Biochemist: The target is a beta-lactamase from Campylobacterota, and the sequence may cover only one domain of it. Target sequence: MKKLNYLFIILSSASLLLYGGEMTQRSFEATLKKCEAEDNGAACAKLYYYFISSKRAYLADLQLDKQKALYYAKKACVLNDRDGCVTAGMTLYYGDQHAGIARDKESGRGLLKKACELGQDDVCTFFLNPNF
The binder is a 63-residue minibinder. Starting design: MDDDKPVTKEEIKFRLKYDPEFREDVLEAIKDQEPPESEDDLVRRAHEFLKARYPGQKFAPLN

Co-folded model of the target and the binder:
């Protein structure tokens, strides 16, 4: 009785992890196709999140890759996606020495200004501060 | 010019909201600690993260 209960719990947990990994991989592949084949800015913006989290990257059979995260955020911004402009702008504004992303405040500000123009009001208010 | 300014509480809050890469890095750094009790506690944790990662960075007091 106890041995079967432990085996069932172990098998159920392993099955959920494998299923979660397959679903995450399929979701990533579908999002990638929308971004690259259909020029879907929102899909490009979602790809950013697959590359900034070790957990999500692992579940999608990816490596954490902040350079790719930036690449897809910038592409989303070119496609007029507001969230992509925010994430790419913040990444460039602060840089990430550990990821080899040089700080570029001017480029970052430019993308954040575009996010503001696309309707991200909080960014407008913060960025209009002359001391920022 | 702007590089000489101390990082403020408001800037850390803004970054936690709009820089998901930064937010993920902070959450990963504190994953083995007690969960933050409030937004202000998360800001204090982010402040400590930045001090550890960028020891030359100037910071304004959090109060």
């Amino acid at each position: 009785m106890k041995k079967l209960n432990y085996l069932f719990i172990i098998l159920s947990s392993a099955s959920l992890l494998l299923y979660g990994g397959e679903m995450t991989q399929r979701s990533f592949e579908a999002t990638l196709k929308k971004c690259e084949a259909e020029d879907n800015g929102a899909a490009c913006a979602k790809l950013y999140y697959y590359f900034i989290s070790s957990k999500r990257a692992y579940l999608a059979d990816l490596q954490l890759d902040k350079q790719k995260a930036l690449y897809y955020a910038k592409k989303a911004c070119v496609l007029n996606d507001r969230d992509g402009c925010v994430t790419a702008g913040m990444t460039l504004y602060y840089g990430d020495q550990h990821a080899g992303i040089a700080r570029d405040k001017e480029s970052g500000r430019g993308l954040l200004k575009k996010a503001c123009e696309l309707g991200q009001d909080d960014v407008c208010t913060f960025f209009l501060n002359p001391n920022f | 010019m702007d590089d000489d300014k101390p990082v403020t509480k408001e800037e850390i809050k803004f970054r936690l909201k709009y820089d998901p890469e930064f937010r993920e890095d902070v959450l990963e750094a504190i994953k083995d600690q007690e969960p933050p009790e409030s937004e202000d506690d998360l800001v204090r944790r982010a402040h400590e993260f930045l001090k550890a990662r960028y020891p030359g960075q100037k910071f304004a007091p959090l109060n």
How does this starting design sit on the target?

Structural biologist: It lays two helices and the loop between them across the target. On the binder's helix 1, Phe14 packs against the target's Met90, Asp122, Val123 and Phe126. Nearby, Glu11 hydrogen-bonds to target Tyr94, Lys17 forms a salt bridge with target Asp122, and Tyr18 hydrogen-bonds to target Gln120 and Asp122. On helix 2, binder Pro20 rests on target Tyr48, Tyr49 and Thr87, while Glu21 and Asp25 both pair with target Lys66, although both also lie near the like-charged Asp96 of the target. None of this comes from the bench: a structure prediction model builds each complex, and its own scoring of the interface decides whether a change helps or hurts.

Biochemist: Take the double mutant E11Q and P20L, one change in helix 1 and one at the start of helix 2.

Structural biologist: Together they are predicted to destabilize the complex strongly, so the starting design remains the working design. Gln11 loses the hydrogen bond to target Tyr94 and touches only Phe132. Leu20 still meets target Tyr48 and Tyr49 but no longer Thr87. Either loss could matter, and this mutant can't separate them.

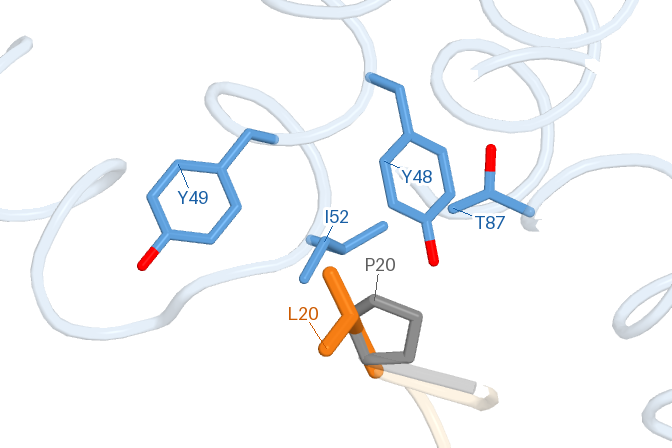
Close-up of P20L, with the old side chain in gray, the new one in orange, and target residues Tyr48, Tyr49, Ile52 and Thr87 in blue. Here and below, any dashes link polar atoms that lie close in one sampled model; the text counts only contacts that most of the models share.

Biochemist: What does F14L do, in the middle of helix 1?

Structural biologist: It is predicted to be highly deleterious, and it is dropped. Phe14 touches four target residues; Leu14 keeps Asp122 and Phe126 but loses Met90 and Val123. The likely reason is size: leucine is greasy too, but smaller than phenylalanine and without its flat aromatic ring.

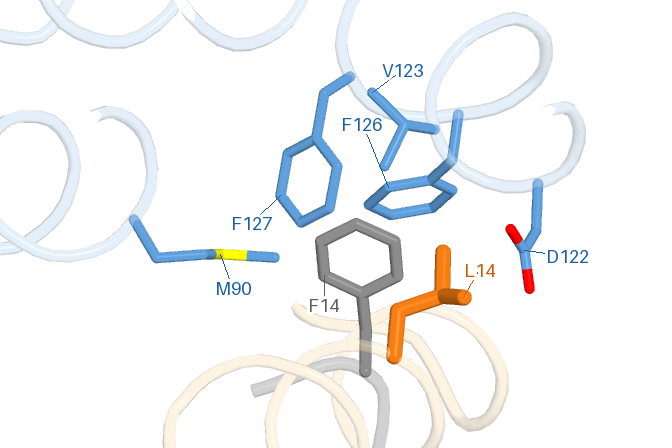
Close-up of F14L with target residues Met90, Asp122, Val123, Phe126 and Phe127.

Biochemist: Next is D19V, in the loop joining helices 1 and 2.

Structural biologist: A large destabilization is predicted, so the working design keeps Asp19. Val19 still packs on target Met90, as the aspartate does, but neighbors suffer: binder Glu11 loses its packing on Tyr94, Arg15 its contact with Met90, and Pro20 its contact with Thr87. Perhaps a greasy side chain suits this loop poorly where a polar one is at ease.

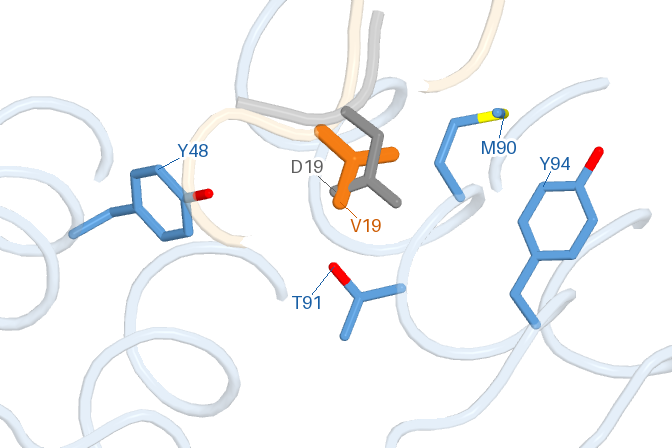
Close-up of D19V with target residues Tyr48, Met90, Thr91 and Tyr94.

Biochemist: And E24P, within helix 2?

Structural biologist: This change is predicted to be strongly deleterious, and it is not kept. Glu24 packs on target Ile52; Pro24 has no lasting contact with the target. The backbone hydrogen bond from binder Glu21 to target Tyr48 disappears as well. Proline tends to disrupt a helix when placed inside one, which probably explains the damage.

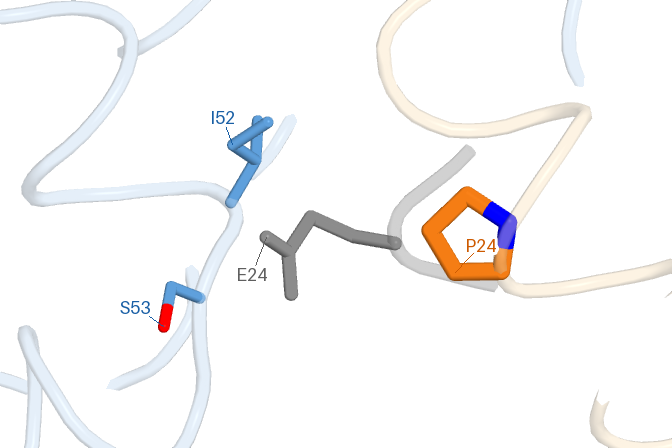
Close-up of E24P with target residues Ile52 and Ser53.

Biochemist: Consider E11M with E24R, one change on each of the two contacting helices.

Structural biologist: The pair is predicted to destabilize the complex by a wide margin, leaving the working design unchanged. The model can't place this mutant reliably, so its new contacts can't be read. At stake are Glu11's hydrogen bond to target Tyr94, which methionine's side chain can't replace, and Glu24's packing on target Ile52. The blame can't be divided between the two.

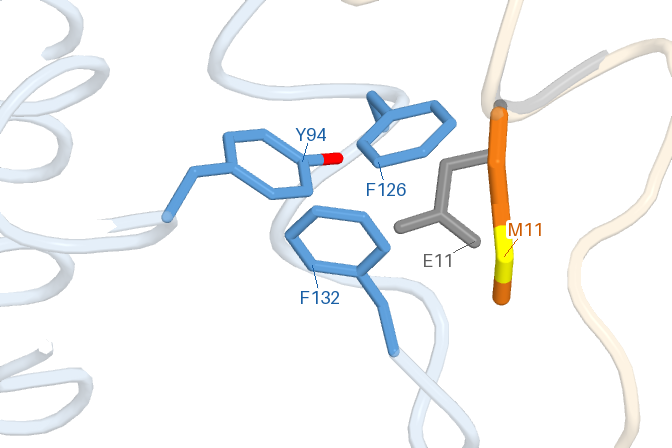
Close-up of E11M, the mutant laid onto the earlier design's pose, with target residues Tyr94, Phe126 and Phe132.

Biochemist: What about R15M, in helix 1?

Structural biologist: Severe destabilization is predicted, and Arg15 stays. It packs on target Met90 and Tyr94, a setting where methionine might seem at home, yet the model finds no dependable placement for the mutant. The loss of positive charge may matter, but the listed contacts don't show why.

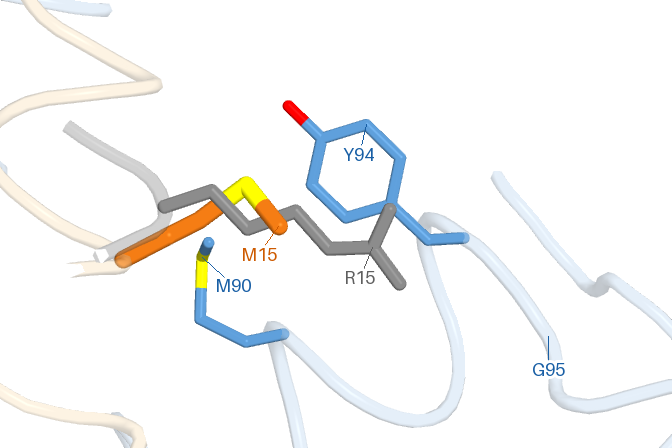
Close-up of R15M with target residues Met90, Tyr94 and Gly95.

Biochemist: Back to position 14, now with F14I.

Structural biologist: It is predicted to be strongly deleterious, and the working design keeps Phe14. Ile14 holds on to target Asp122 and Phe126 and picks up Phe127, but it loses Met90 and Val123, the same two that leucine loses. Both results fit the idea that this pocket wants the breadth of an aromatic ring.

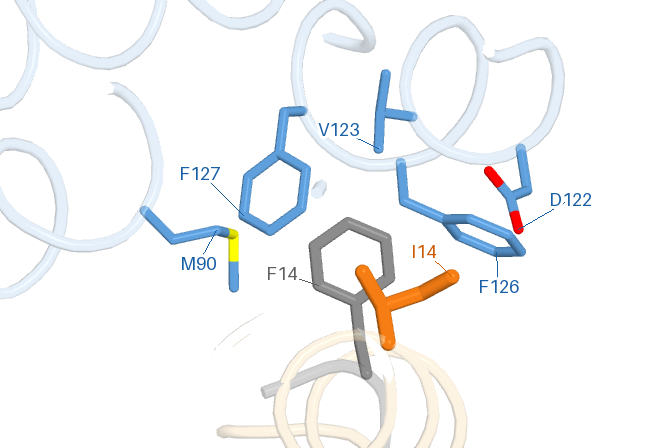
Close-up of F14I with target residues Met90, Asp122, Val123, Phe126 and Phe127.

Biochemist: How does D3T fare, in the loop near the binder's start?

Structural biologist: It is predicted to be neutral, and it is not carried forward. Neither Asp3 nor Thr3 makes a steady contact with the target here, which would explain the small effect.

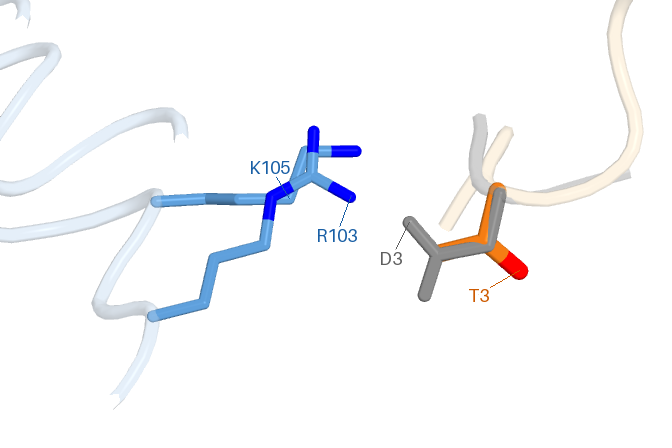
Close-up of D3T with target residues Arg103 and Lys105.

Biochemist: Now P20L by itself, without a partner change.

Structural biologist: Alone, it is still predicted to destabilize the complex strongly, so Pro20 remains. Leu20 gives up target Tyr48, Tyr49 and Thr87 and touches only Ile52, and binder Glu21 loses its backbone hydrogen bond to Tyr48. A new salt bridge between binder Asp2 and target Arg103 doesn't make up for that. Proline's rigid, compact ring probably suits the two tyrosines better than leucine's flexible chain. It also means P20L is enough for a large loss, while the share of E11Q in the earlier double mutant stays unknown.

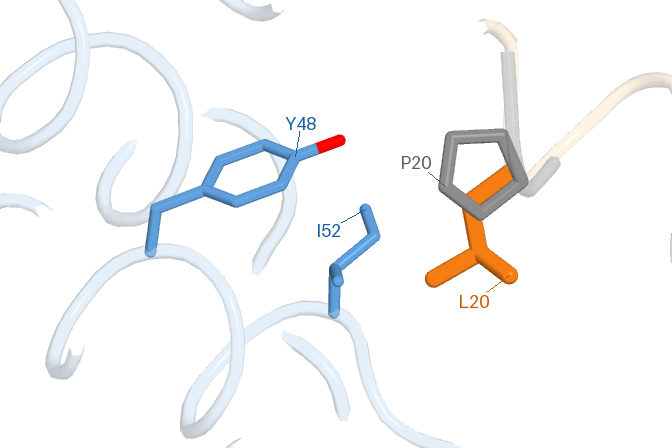
Close-up of P20L, the old binder laid onto the new pose, with target residues Tyr48 and Ile52.

Biochemist: Then E24Q in helix 2 together with H47Q in helix 3.

Structural biologist: This pair is predicted to stabilize the complex, and it becomes the new working design. Gln24's side chain hydrogen-bonds to the backbone of target Ile52, where Glu24 only packs. Residue 47 touches nothing on the target before or after. Binder Glu21 now hydrogen-bonds through its side chain to target Tyr48 and Thr91, though Asp25 loses its salt bridge with Lys66. The new bond from Gln24 is a plausible source of the gain, but the two changes aren't tested apart.

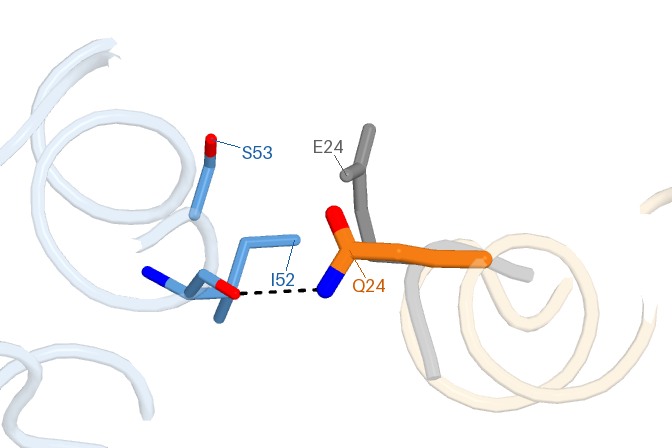
Close-up of E24Q with target residues Ile52 and Ser53.

Biochemist: On that design, what of E10M in helix 1 with E21Q in helix 2?

Structural biologist: Together they are predicted to be deleterious, so both are left out. Met10 packs on target Phe126, which Glu10 only grazes. Gln21 loses the salt bridge with target Lys66 and the side-chain hydrogen bonds to Tyr48 and Thr91, keeping a backbone hydrogen bond to Tyr48. Binder Asp25 takes over the pairing with Lys66. The contacts don't settle which change does the harm.

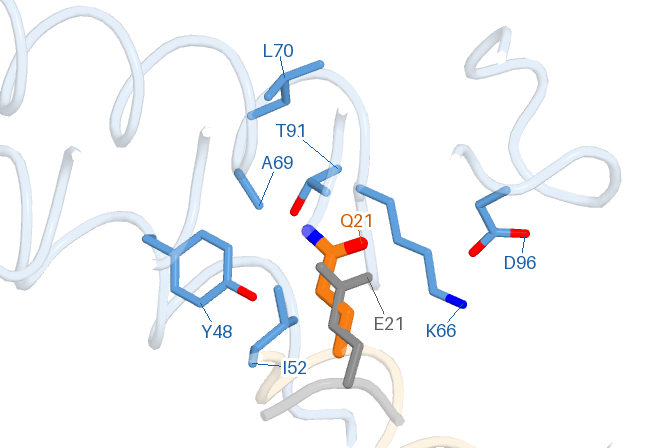
Close-up of E21Q with target residues Tyr48, Ile52, Lys66, Ala69, Leu70, Thr91 and Asp96.

Biochemist: Try K5W, in the loop before helix 1, plus Q24R.

Structural biologist: A large loss is predicted, and the working design stands. Lys5 hydrogen-bonds to the backbone of target Asn131, and Gln24 to that of Ile52. The mutant has no trustworthy placement, so the fate of either bond is unclear. Arginine is longer than glutamine and charged, which may not suit the spot beside Ile52, but K5W could be equally to blame.

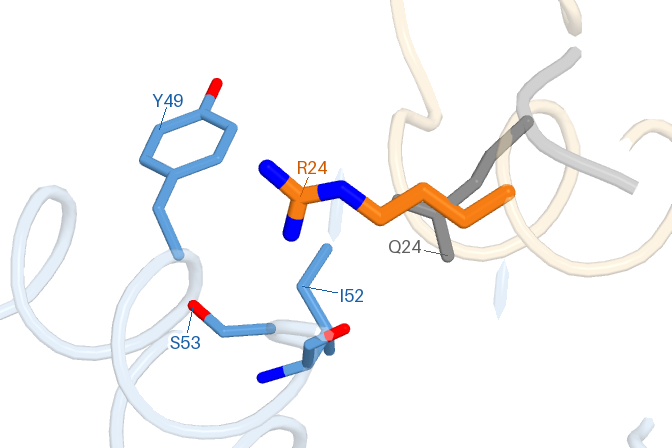
Close-up of Q24R with target residues Tyr49, Ile52 and Ser53.

Biochemist: And K5R alongside R15M?

Structural biologist: The combination is predicted to be strongly deleterious and is set aside. Again the model can't settle the mutant on the target. R15M alone already brings a large loss in the starting design, so it could account for this one, and K5R can't be judged separately.

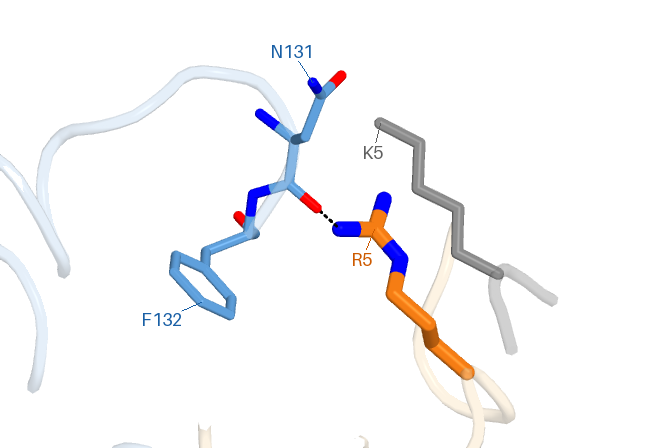
Close-up of K5R with target residues Asn131 and Phe132.

Biochemist: Next, D3E with K17R, the second of these in helix 1.

Structural biologist: They are predicted to destabilize the complex, and neither is kept. In the working design Asp3 forms a salt bridge with target Lys105; Glu3 does not. Arg17 preserves the salt bridge with target Asp122, as its matching charge would allow. The binder shifts, however: Tyr18 loses its hydrogen bond to Gln120, and Glu21 its hydrogen bond to Thr91. Which change prompts the shift is unclear.

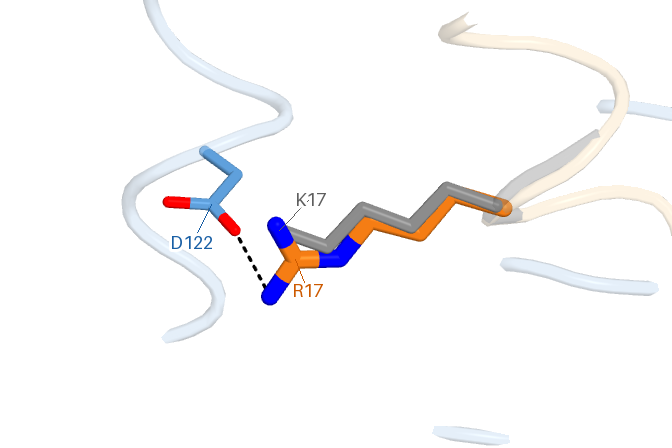
Close-up of K17R, the old binder laid onto the new pose, with target residue Asp122.

Biochemist: What happens with E21S, a single change in helix 2?

Structural biologist: It is predicted to be beneficial, and the working design now carries Ser21. The small side chain gives up the salt bridge with target Lys66 and the hydrogen bonds to Tyr48 and Thr91, while the backbone at this position hydrogen-bonds to Tyr48. Binder Asp25 pairs with Lys66 instead, which may soften the loss. Asp25 does the same in the E10M and E21Q mutant, though, so the contacts don't fully explain the gain.

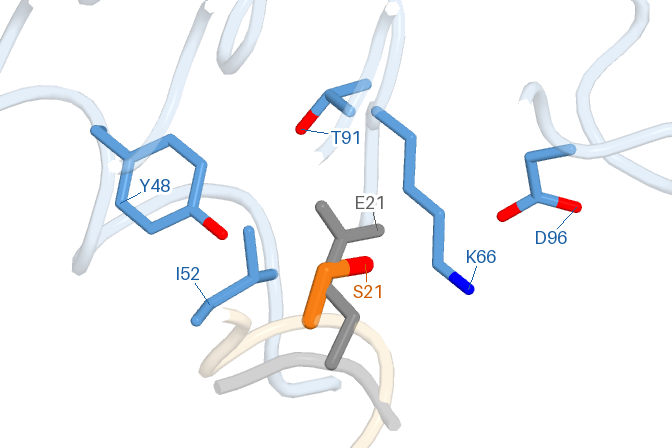
Close-up of E21S with target residues Tyr48, Ile52, Lys66, Thr91 and Asp96.

Biochemist: Return to position 3, with D3F.

Structural biologist: The prediction is neutral, and Asp3 stays. Phe3 loses the salt bridge with target Lys105 and finds no steady contact of its own. That bridge probably contributes little.

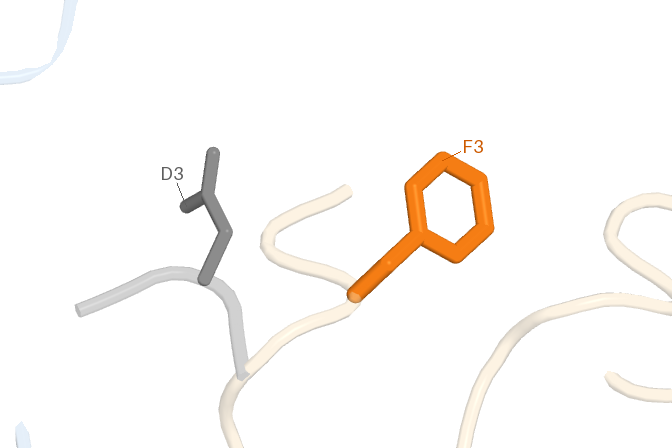
Close-up of D3F, the old binder laid onto the new pose, with no target residue close enough to be drawn.

Biochemist: And D19Q, in the loop between the helices?

Structural biologist: It makes little predicted difference, and it isn't adopted. Gln19 still packs on target Met90. Binder Ser21 gains a hydrogen bond to Tyr48, while Tyr18 loses its packing on Gln120. Unlike valine, glutamine is polar, which may be why the loop accepts it.

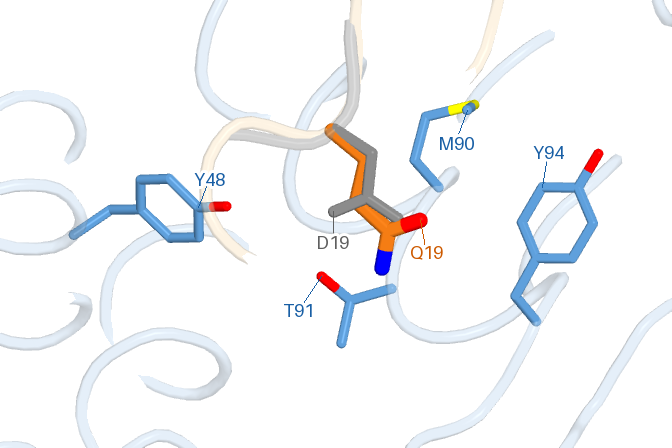
Close-up of D19Q with target residues Tyr48, Met90, Thr91 and Tyr94.

Biochemist: So which design comes out best overall?

Structural biologist: The starting design with E21S, E24Q and H47Q, predicted to be far better than the start. Final sequence: MDDDKPVTKEEIKFRLKYDPSFRQDVLEAIKDQEPPESEDDLVRRAQEFLKARYPGQKFAPLN
Its modelled interface is confident, with Phe14 on the target's Met90, Asp122, Val123, Phe126 and Phe127, and Asp25 paired with Lys66.

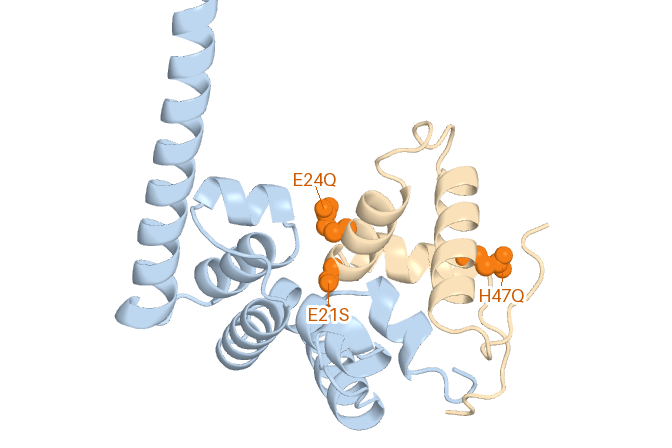
The whole final complex, with the target in pale blue, the binder in pale orange, and the side chains that differ from the start as orange spheres.

Biochemist: What does this target want from a binder?

Structural biologist: The predictions favor a broad aromatic at position 14, facing target Met90, Val123 and Phe126; leucine and isoleucine both fall well short. They favor proline at 20, against target Tyr48 and Tyr49, and arginine at 15, where methionine fails. Position 19 should stay polar, since glutamine is tolerated and valine is not.

Biochemist: And the rest of helix 2?

Structural biologist: At 21, a small serine does best, with Asp25 left to pair with target Lys66. At 24, glutamine looks favorable beside Ile52, though it arrives with H47Q; proline there is to be avoided, and arginine appears only in poor pairs. Glu11, with its hydrogen bond to Tyr94, is best kept, but its changes are never tested alone, and nor are those at Lys5 and Lys17. Position 3 seems forgiving, since threonine and phenylalanine are both neutral there.